Mutation series of a minibinder against a TY-Chap domain

The target is a TY-Chap central domain-containing protein from the Bacteroidota/Chlorobiota group, possibly just one domain of it. Its site is a strand surface rich in threonines and hydrophobic side chains, bordered by loops carrying a phenylalanine and acidic residues.

Target sequence: MPKFTVLKTGVNEGLINKTKEVVEGYMEKLFHDYEIVQIDDFYTFTFGTVTVTIQVLPWHSDDVLVKVYSYLAEDIEINASLTEELLRLNANIPFGGFGLAFDGTVSFSYSLAGKNLDLNEFEAAVQMVAKTADEYDDLIQENKSLTIN

Starting 73-residue binder: SRDERIKNLIIENFKNQVRAALTEPISDAKVERIKAAMAKGVEELKKVDASNVKELARVVKIYLGKLKAIYNQ

Predicted complex (target, then binder):
């Protein structure tokens, strides 16, 4: 019978710090000579026309969250047609998802459990966010149809 | 240019710090984190080119306006 650690709470500061070191090592391997700006716990870099941010965040007492995200469209009209198209895309994307910030800025984010995170898992998340945000930022900014078959 | 790319990353980093602070109810602690992010952004921009401080100040003013609009509704 599987046991689930549902509803764990708290913050594991030691694991957050350890995971930051792991992620920094992965970024060094993946972004050889590529510019990453770090201010506090926000690691930010440019890919094509978008910026991508990586954070290691608290989750609960036994694990942490590694979040990779991009805000790819701001100052646009948010209407039912756009939100429906974003939801339909989310249903067909294998990892990550579109969302909206407090001011209606469109985001794409990909969250990972940080304990025991492997390089290939981290690389996949970074590549998915970077590629997806870059692919859709112009389409969303220009209010074009997002349904591509 | 490299300096322009670094400037843009610092500004985007500030925007992201504000967005992260606003996914939860507003508190004095979050206001202080936003102020700290602004101060840090100014410091980092001065390392690249002191003229960039005015651009960050403009972005901060825009984002504070967005906050006011949300909380006055």
């Amino acid at each position: 019978m599987p046991k689930f650690t549902v509803l764990k709470t708290g913050v594991n500061e030691g694991l957050i710090n350890k995971t930051k070191e792991v992620v920094e090592g992965y970024m060094e391997k993946l972004f050889h000579d590529y510019e990453i700006v770090q201010i506090d716990d926000f690691y930010t870099f440019t890919f094509g026309t978008v910026t991508v941010t990586i954070q290691v965040l608290p989750w609960h007492s036994d694990d942490v969250l590694v979040k990779v995200y991009s805000y790819l469209a701001e100052d646009i009209e948010i209407n039912a047609s756009l939100t429906e198209e974003l939801l339909r895309l989310n249903a067909n994307i294998p990892f990550g998802g579109f969302g909206l910030a407090f001011d209606g800025t469109v985001s794409f984010s990909y969250s990972l459990a940080g304990k025991n995170l492997d390089l290939n898992e981290f690389e996949a998340a970074v590549q998915m966010v970077a590629k997806t945000a870059d692919e859709y930022d112009d389409l969303i900014q220009e209010n074009k149809s997002l349904t591509i078959n | 240019s490299r300096d322009e790319r670094i400037k843009n990353l610092i500004i985007e980093n500030f925007k992201n710090q504000v967005r992260a602070a606003l996914t939860e109810p507003i508190s004095d602690a979050k206001v202080e984190r936003i102020k700290a992010a602004m101060a840090k952004g100014v410091e980092e921009l001065k390392k690249v080119d002191a003229s960039n401080v005015k651009e960050l100040a403009r972005v901060v003013k825009i984002y504070l306006g967005k906050l006011k609009a949300i909380y006055n509704q």

All structures and outcomes here are computed predictions, and none comes from an experiment.

The starting binder lays helix 1 across the strands, with helix 2 touching target Ile39 and helix 3 touching target Phe102. Each step mutates the parent sequence, meaning the best design so far.

Step 1, R5K+I6H, is predicted to bind on par with the parent sequence. Lys5 loses the arginine's salt bridge to target Glu35, and His6 keeps target Val37 but leaves Glu35. Binder Arg2 also releases Glu35, so this glutamate seems to contribute little.

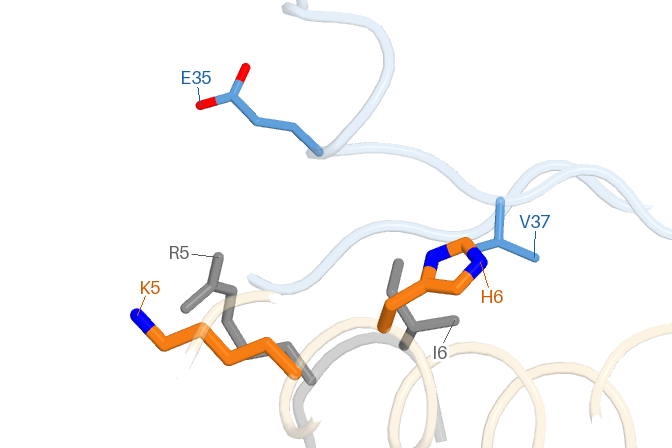
R5K+I6H near target Glu35 and Val37, with old side chains in gray, new ones in orange and target residues in blue. Each close-up shows one of several predicted models, with close polar atoms joined by dashes; only those that persist from model to model count as bonds in the text.

Step 2, R2K+A20F, makes modelled binding neither tighter nor looser. Lys2 still touches target Glu35, without the salt bridge. Phe20 keeps the alanine's contact with target Phe42 and reaches Leu57, but the pair brings no net gain.

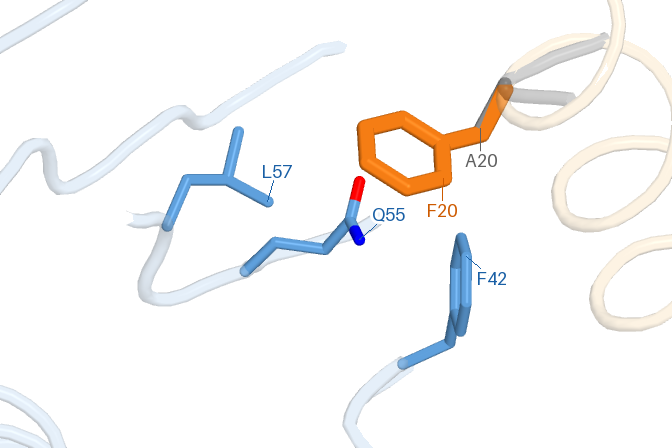
A20F beside target Phe42, Gln55 and Leu57.

Bearing R5Q in step 3, the binder is expected to bind with unchanged strength. Neutral Gln5 gives up the salt bridge to target Glu35 and only grazes target Thr46, again suggesting that the bridge is dispensable.

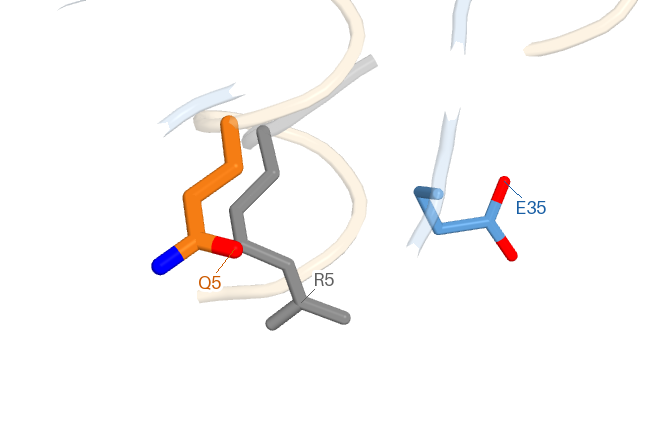
R5Q near target Glu35.

In step 4, the E44R variant and the parent sequence are computed to bind about the same. On helix 2, Glu44 rests against target Ile39, whereas Arg44 hydrogen bonds to the backbone of target Gln38. Either charge appears acceptable here.

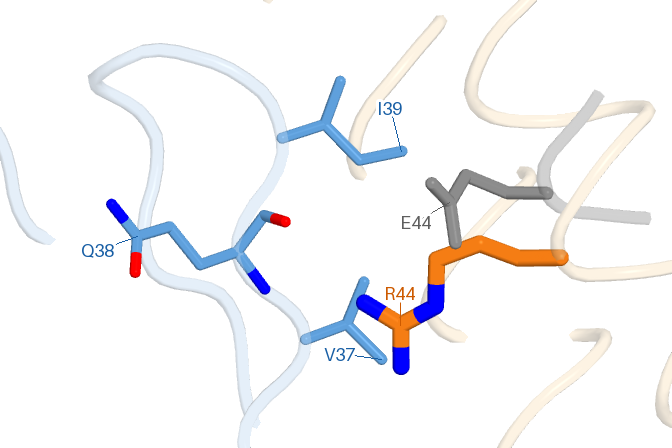
E44R with target Val37, Gln38 and Ile39.

Step 5, N16I+R19T, leaves predicted binding level with the parent sequence. Ile16 trades a hydrogen bond to target Thr53 for packing against Thr51 and Thr53. The shorter Thr19 keeps target Tyr71 but loses Phe102 and the Glu74 salt bridge. A gain may offset a loss, though neither mutation is tested alone.

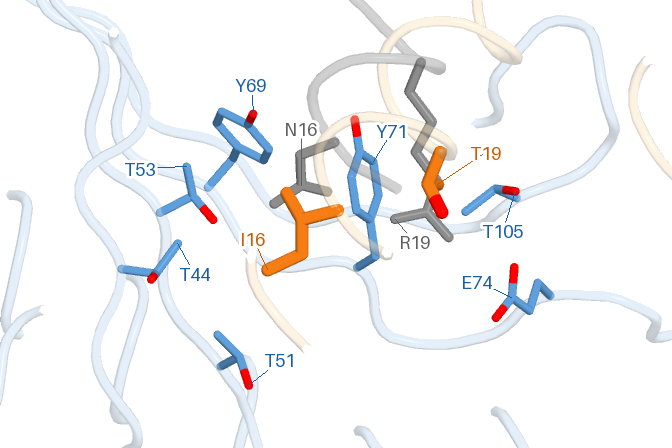
N16I+R19T among target Thr51, Thr53, Tyr69, Tyr71 and Glu74.

Step 6, I34L+A36E, neither tightens nor loosens computed binding. These helix 2 positions have no lasting contact with the target before or after, which probably explains the tolerance.

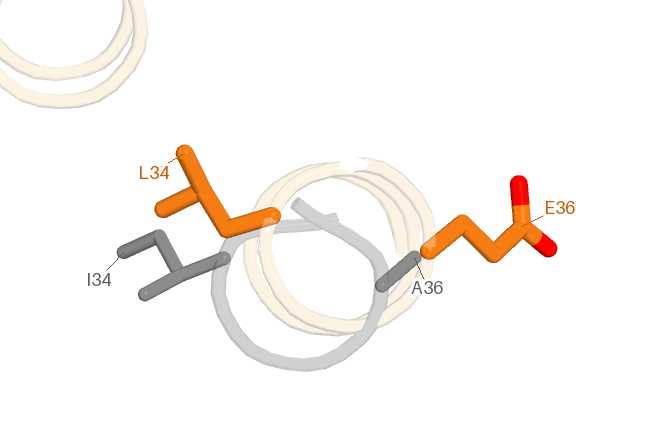
I34L+A36E, with no target residue near enough to draw.

With I10V+I70T in step 7, predicted strength is essentially unchanged. Val10 still meets target Ile39 and Thr70 still meets target Phe102, so smaller branched side chains seem sufficient.

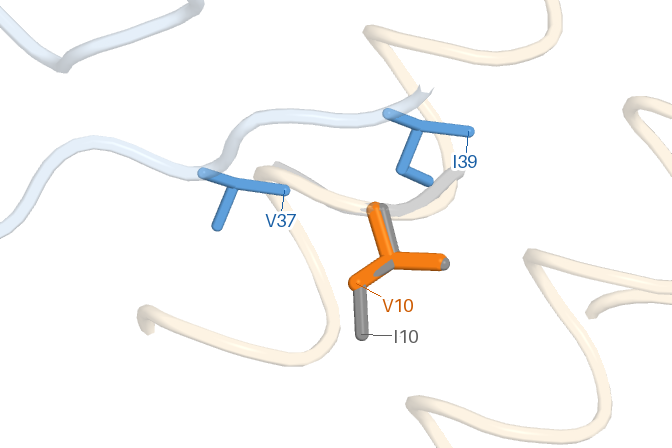
I10V beside target Val37 and Ile39.

In step 8, the I6L+N13R variant is predicted to bind far more weakly than the parent sequence. Beforehand, Ile6 touches target Glu35 and Val37, while Asn13 touches target Ile39 and hydrogen bonds to Thr44 and the Phe42 backbone. The variant cannot be placed reliably on the target, so its contacts are unknown. A long, charged arginine may not fit where asparagine sits, but either mutation could be responsible.

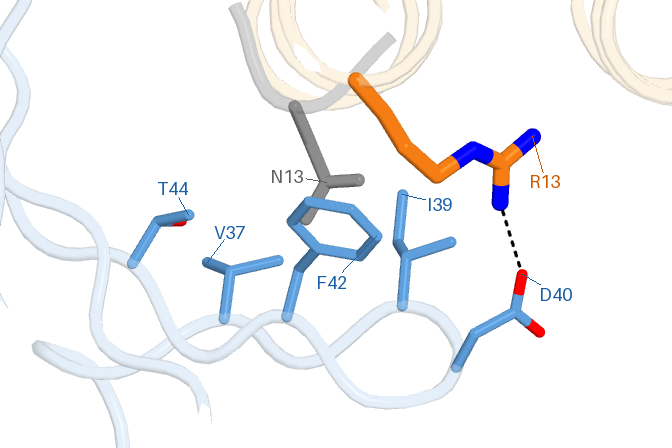
N13R near target Val37, Ile39, Asp40, Phe42 and Thr44.

Step 9, I70V, is modelled as on par with the parent sequence, which is still the starting design. Valine preserves this helix 3 contact with target Phe102 despite being a carbon smaller.

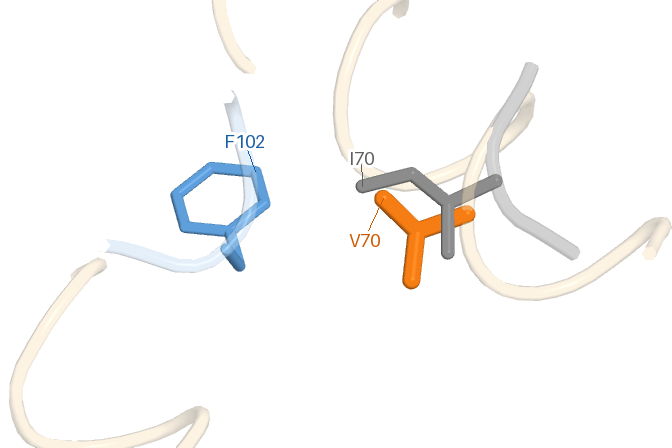
I70V beside target Phe102.

Step 10, L22V, gives a much tighter predicted binder and becomes the parent sequence. In the loop after helix 1, both leucine and valine lie against target Phe102. The gains appear at binder Arg19, which adds a salt bridge to target Asp103 and a hydrogen bond to Thr105. Binder Glu12 also loses its unfavorable closeness to target Glu74, while binder Asn16 leaves target Phe42. The change at position 22 plausibly lets helix 1 settle differently against the target's loops.

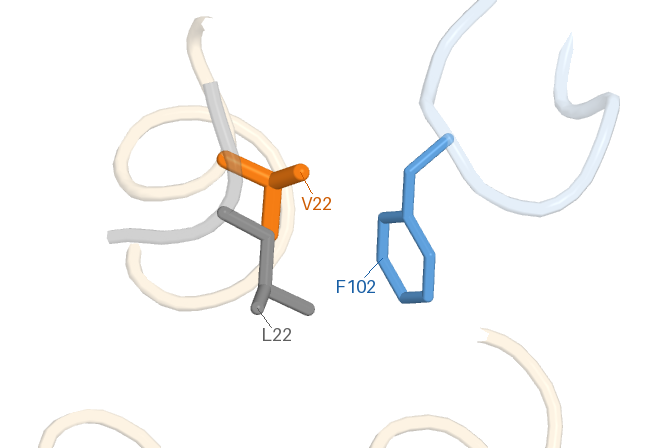
L22V beside target Phe102.

Bearing Q17W+L67A in step 11, the binder is expected to bind more strongly, and both mutations are carried forward. Gln17 touches target Phe42 and hydrogen bonds to the Ile39 backbone. Trp17 spreads over target Ile39, Phe42, Thr53 and Tyr69 and hydrogen bonds to Thr53. An indole, broad and nonpolar but with an NH donor, seems well suited to this mixed patch. Position 67 is by now off the interface as either leucine or alanine, making tryptophan the likelier cause.

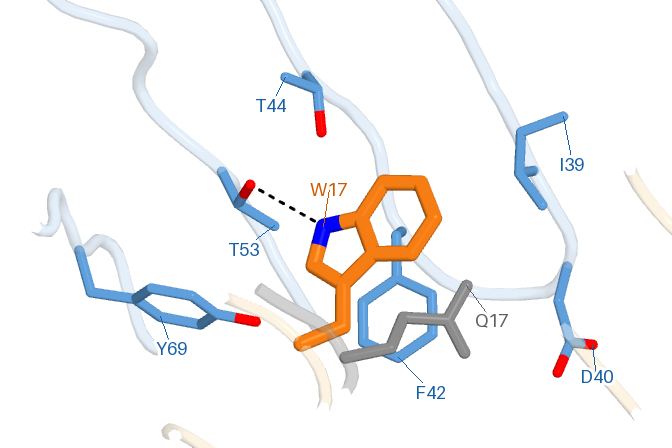
Q17W among target Ile39, Phe42, Thr53 and Tyr69.

In step 12, the N16T variant is computed to bind more weakly than the parent sequence. Thr16 keeps target Tyr71 and adds Tyr69, but neighboring Trp17 loses its packing with target Thr53 and Tyr69, and the binder's Ala20 backbone loses a hydrogen bond to Tyr71. Threonine may disturb how its neighbors sit.

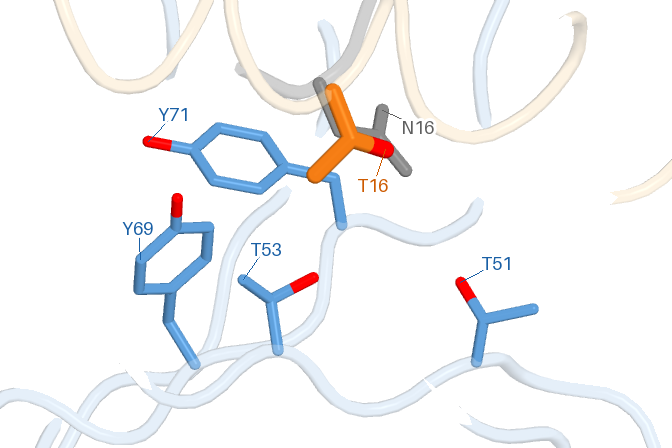
N16T with target Thr51, Thr53, Tyr69 and Tyr71.

Step 13, L9V, leaves predicted binding comparable to the parent sequence. The shorter side chain on helix 1 retains target Val37 and loses Thr44. Binder Trp17 sheds the same packing as in step 12, so that loss alone probably does not explain the N16T result.

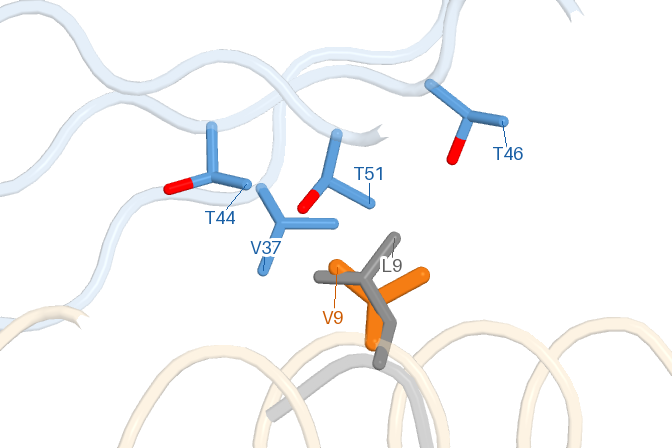
L9V near target Val37, Thr44, Thr46 and Thr51.

Step 14, W17Q, makes a looser binder in the prediction. Glutamine keeps only target Phe42, giving up Ile39, Tyr69 and the hydrogen bond to Thr53. Because Ala67 stays, this reversal isolates the tryptophan and supports crediting it in step 11.

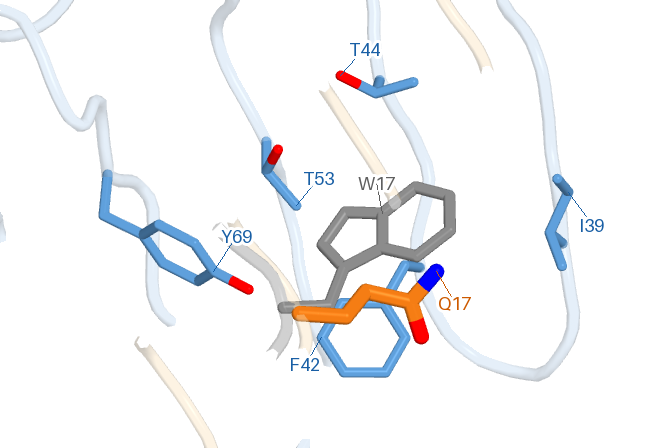
W17Q among target Ile39, Phe42, Thr53 and Tyr69.

With N16T+A57V in step 15, the binder is modelled to bind far less strongly. Thr16 again adds target Tyr69, and position 57 on helix 3 touches target Ile39 as either residue. Hydrogen bonds from binder Asn13 to target Thr51 and from binder Trp17 to target Thr53 disappear. The drop exceeds that of N16T alone, suggesting that the bulkier Val57 adds strain, at least alongside Thr16.

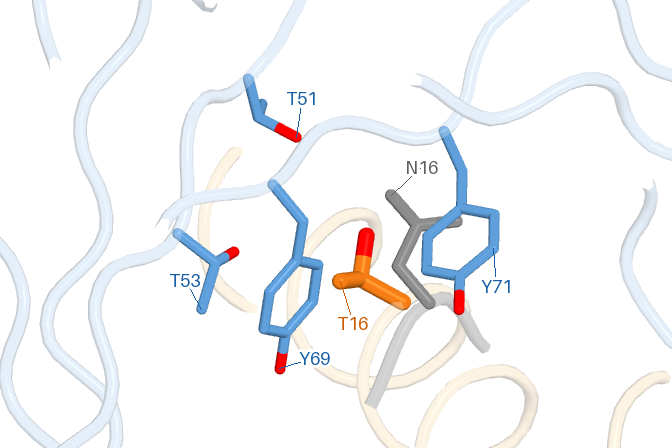
N16T near target Thr51, Thr53, Tyr69 and Tyr71.

In step 16, the N13Q+V22I variant and the parent sequence are predicted to bind alike, so the parent stays. Gln13 still touches target Thr51 but loses the hydrogen bond to it and the contact with Thr44. Ile22, beta-branched like valine, remains against target Phe102.

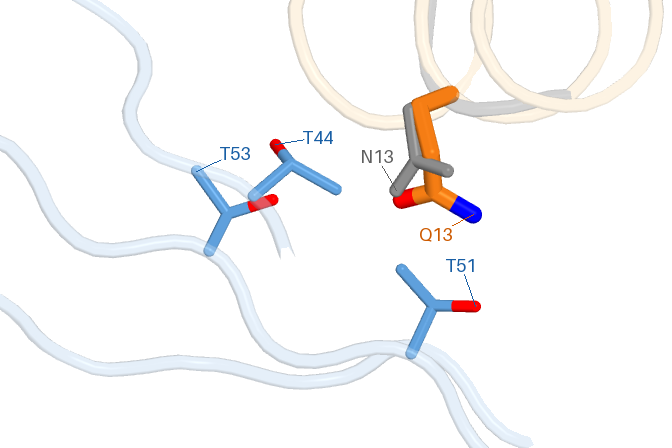
N13Q beside target Thr44, Thr51 and Thr53.

The best design overall is the step 11 variant, carrying Q17W+L22V+L67A. It has a confidently modelled interface and is predicted to bind far better than the start.

Final sequence: SRDERIKNLIIENFKNWVRAAVTEPISDAKVERIKAAMAKGVEELKKVDASNVKELARVVKIYLGKAKAIYNQ

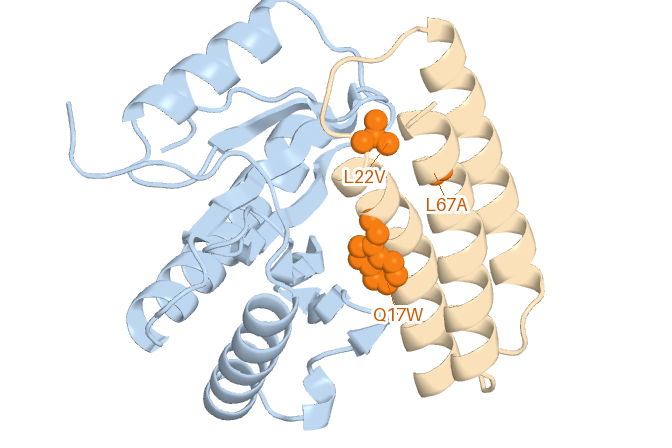
The whole final complex, with the target in pale blue, the binder in pale orange and side chains that differ from the start as orange spheres.

Against this target, the predictions favor an interface carried by helix 1 and the following loop. Position 17 does better with tryptophan, covering target Ile39, Phe42 and Tyr69 and hydrogen bonding to Thr53. Position 22 prefers valine to leucine against target Phe102, with isoleucine tolerated alongside N13Q. In the final model, basic Lys15 and Arg19 pair with target Glu74, and Arg19 also with Asp103, while aliphatic Ile6, Leu9 and Ile10 cover target Val37. The supporting helices have changed partners since the start: Val31, Ile34 and Met38 of helix 2 now meet target Phe102, and helix 3 meets target Ile39 and Phe42.

The predictions are largely indifferent to salt bridges with target Glu35 and to trimming binder positions 9 or 10 to valine. They disfavor glutamine at 17, threonine at 16 (especially with valine at 57), and the I6L+N13R combination.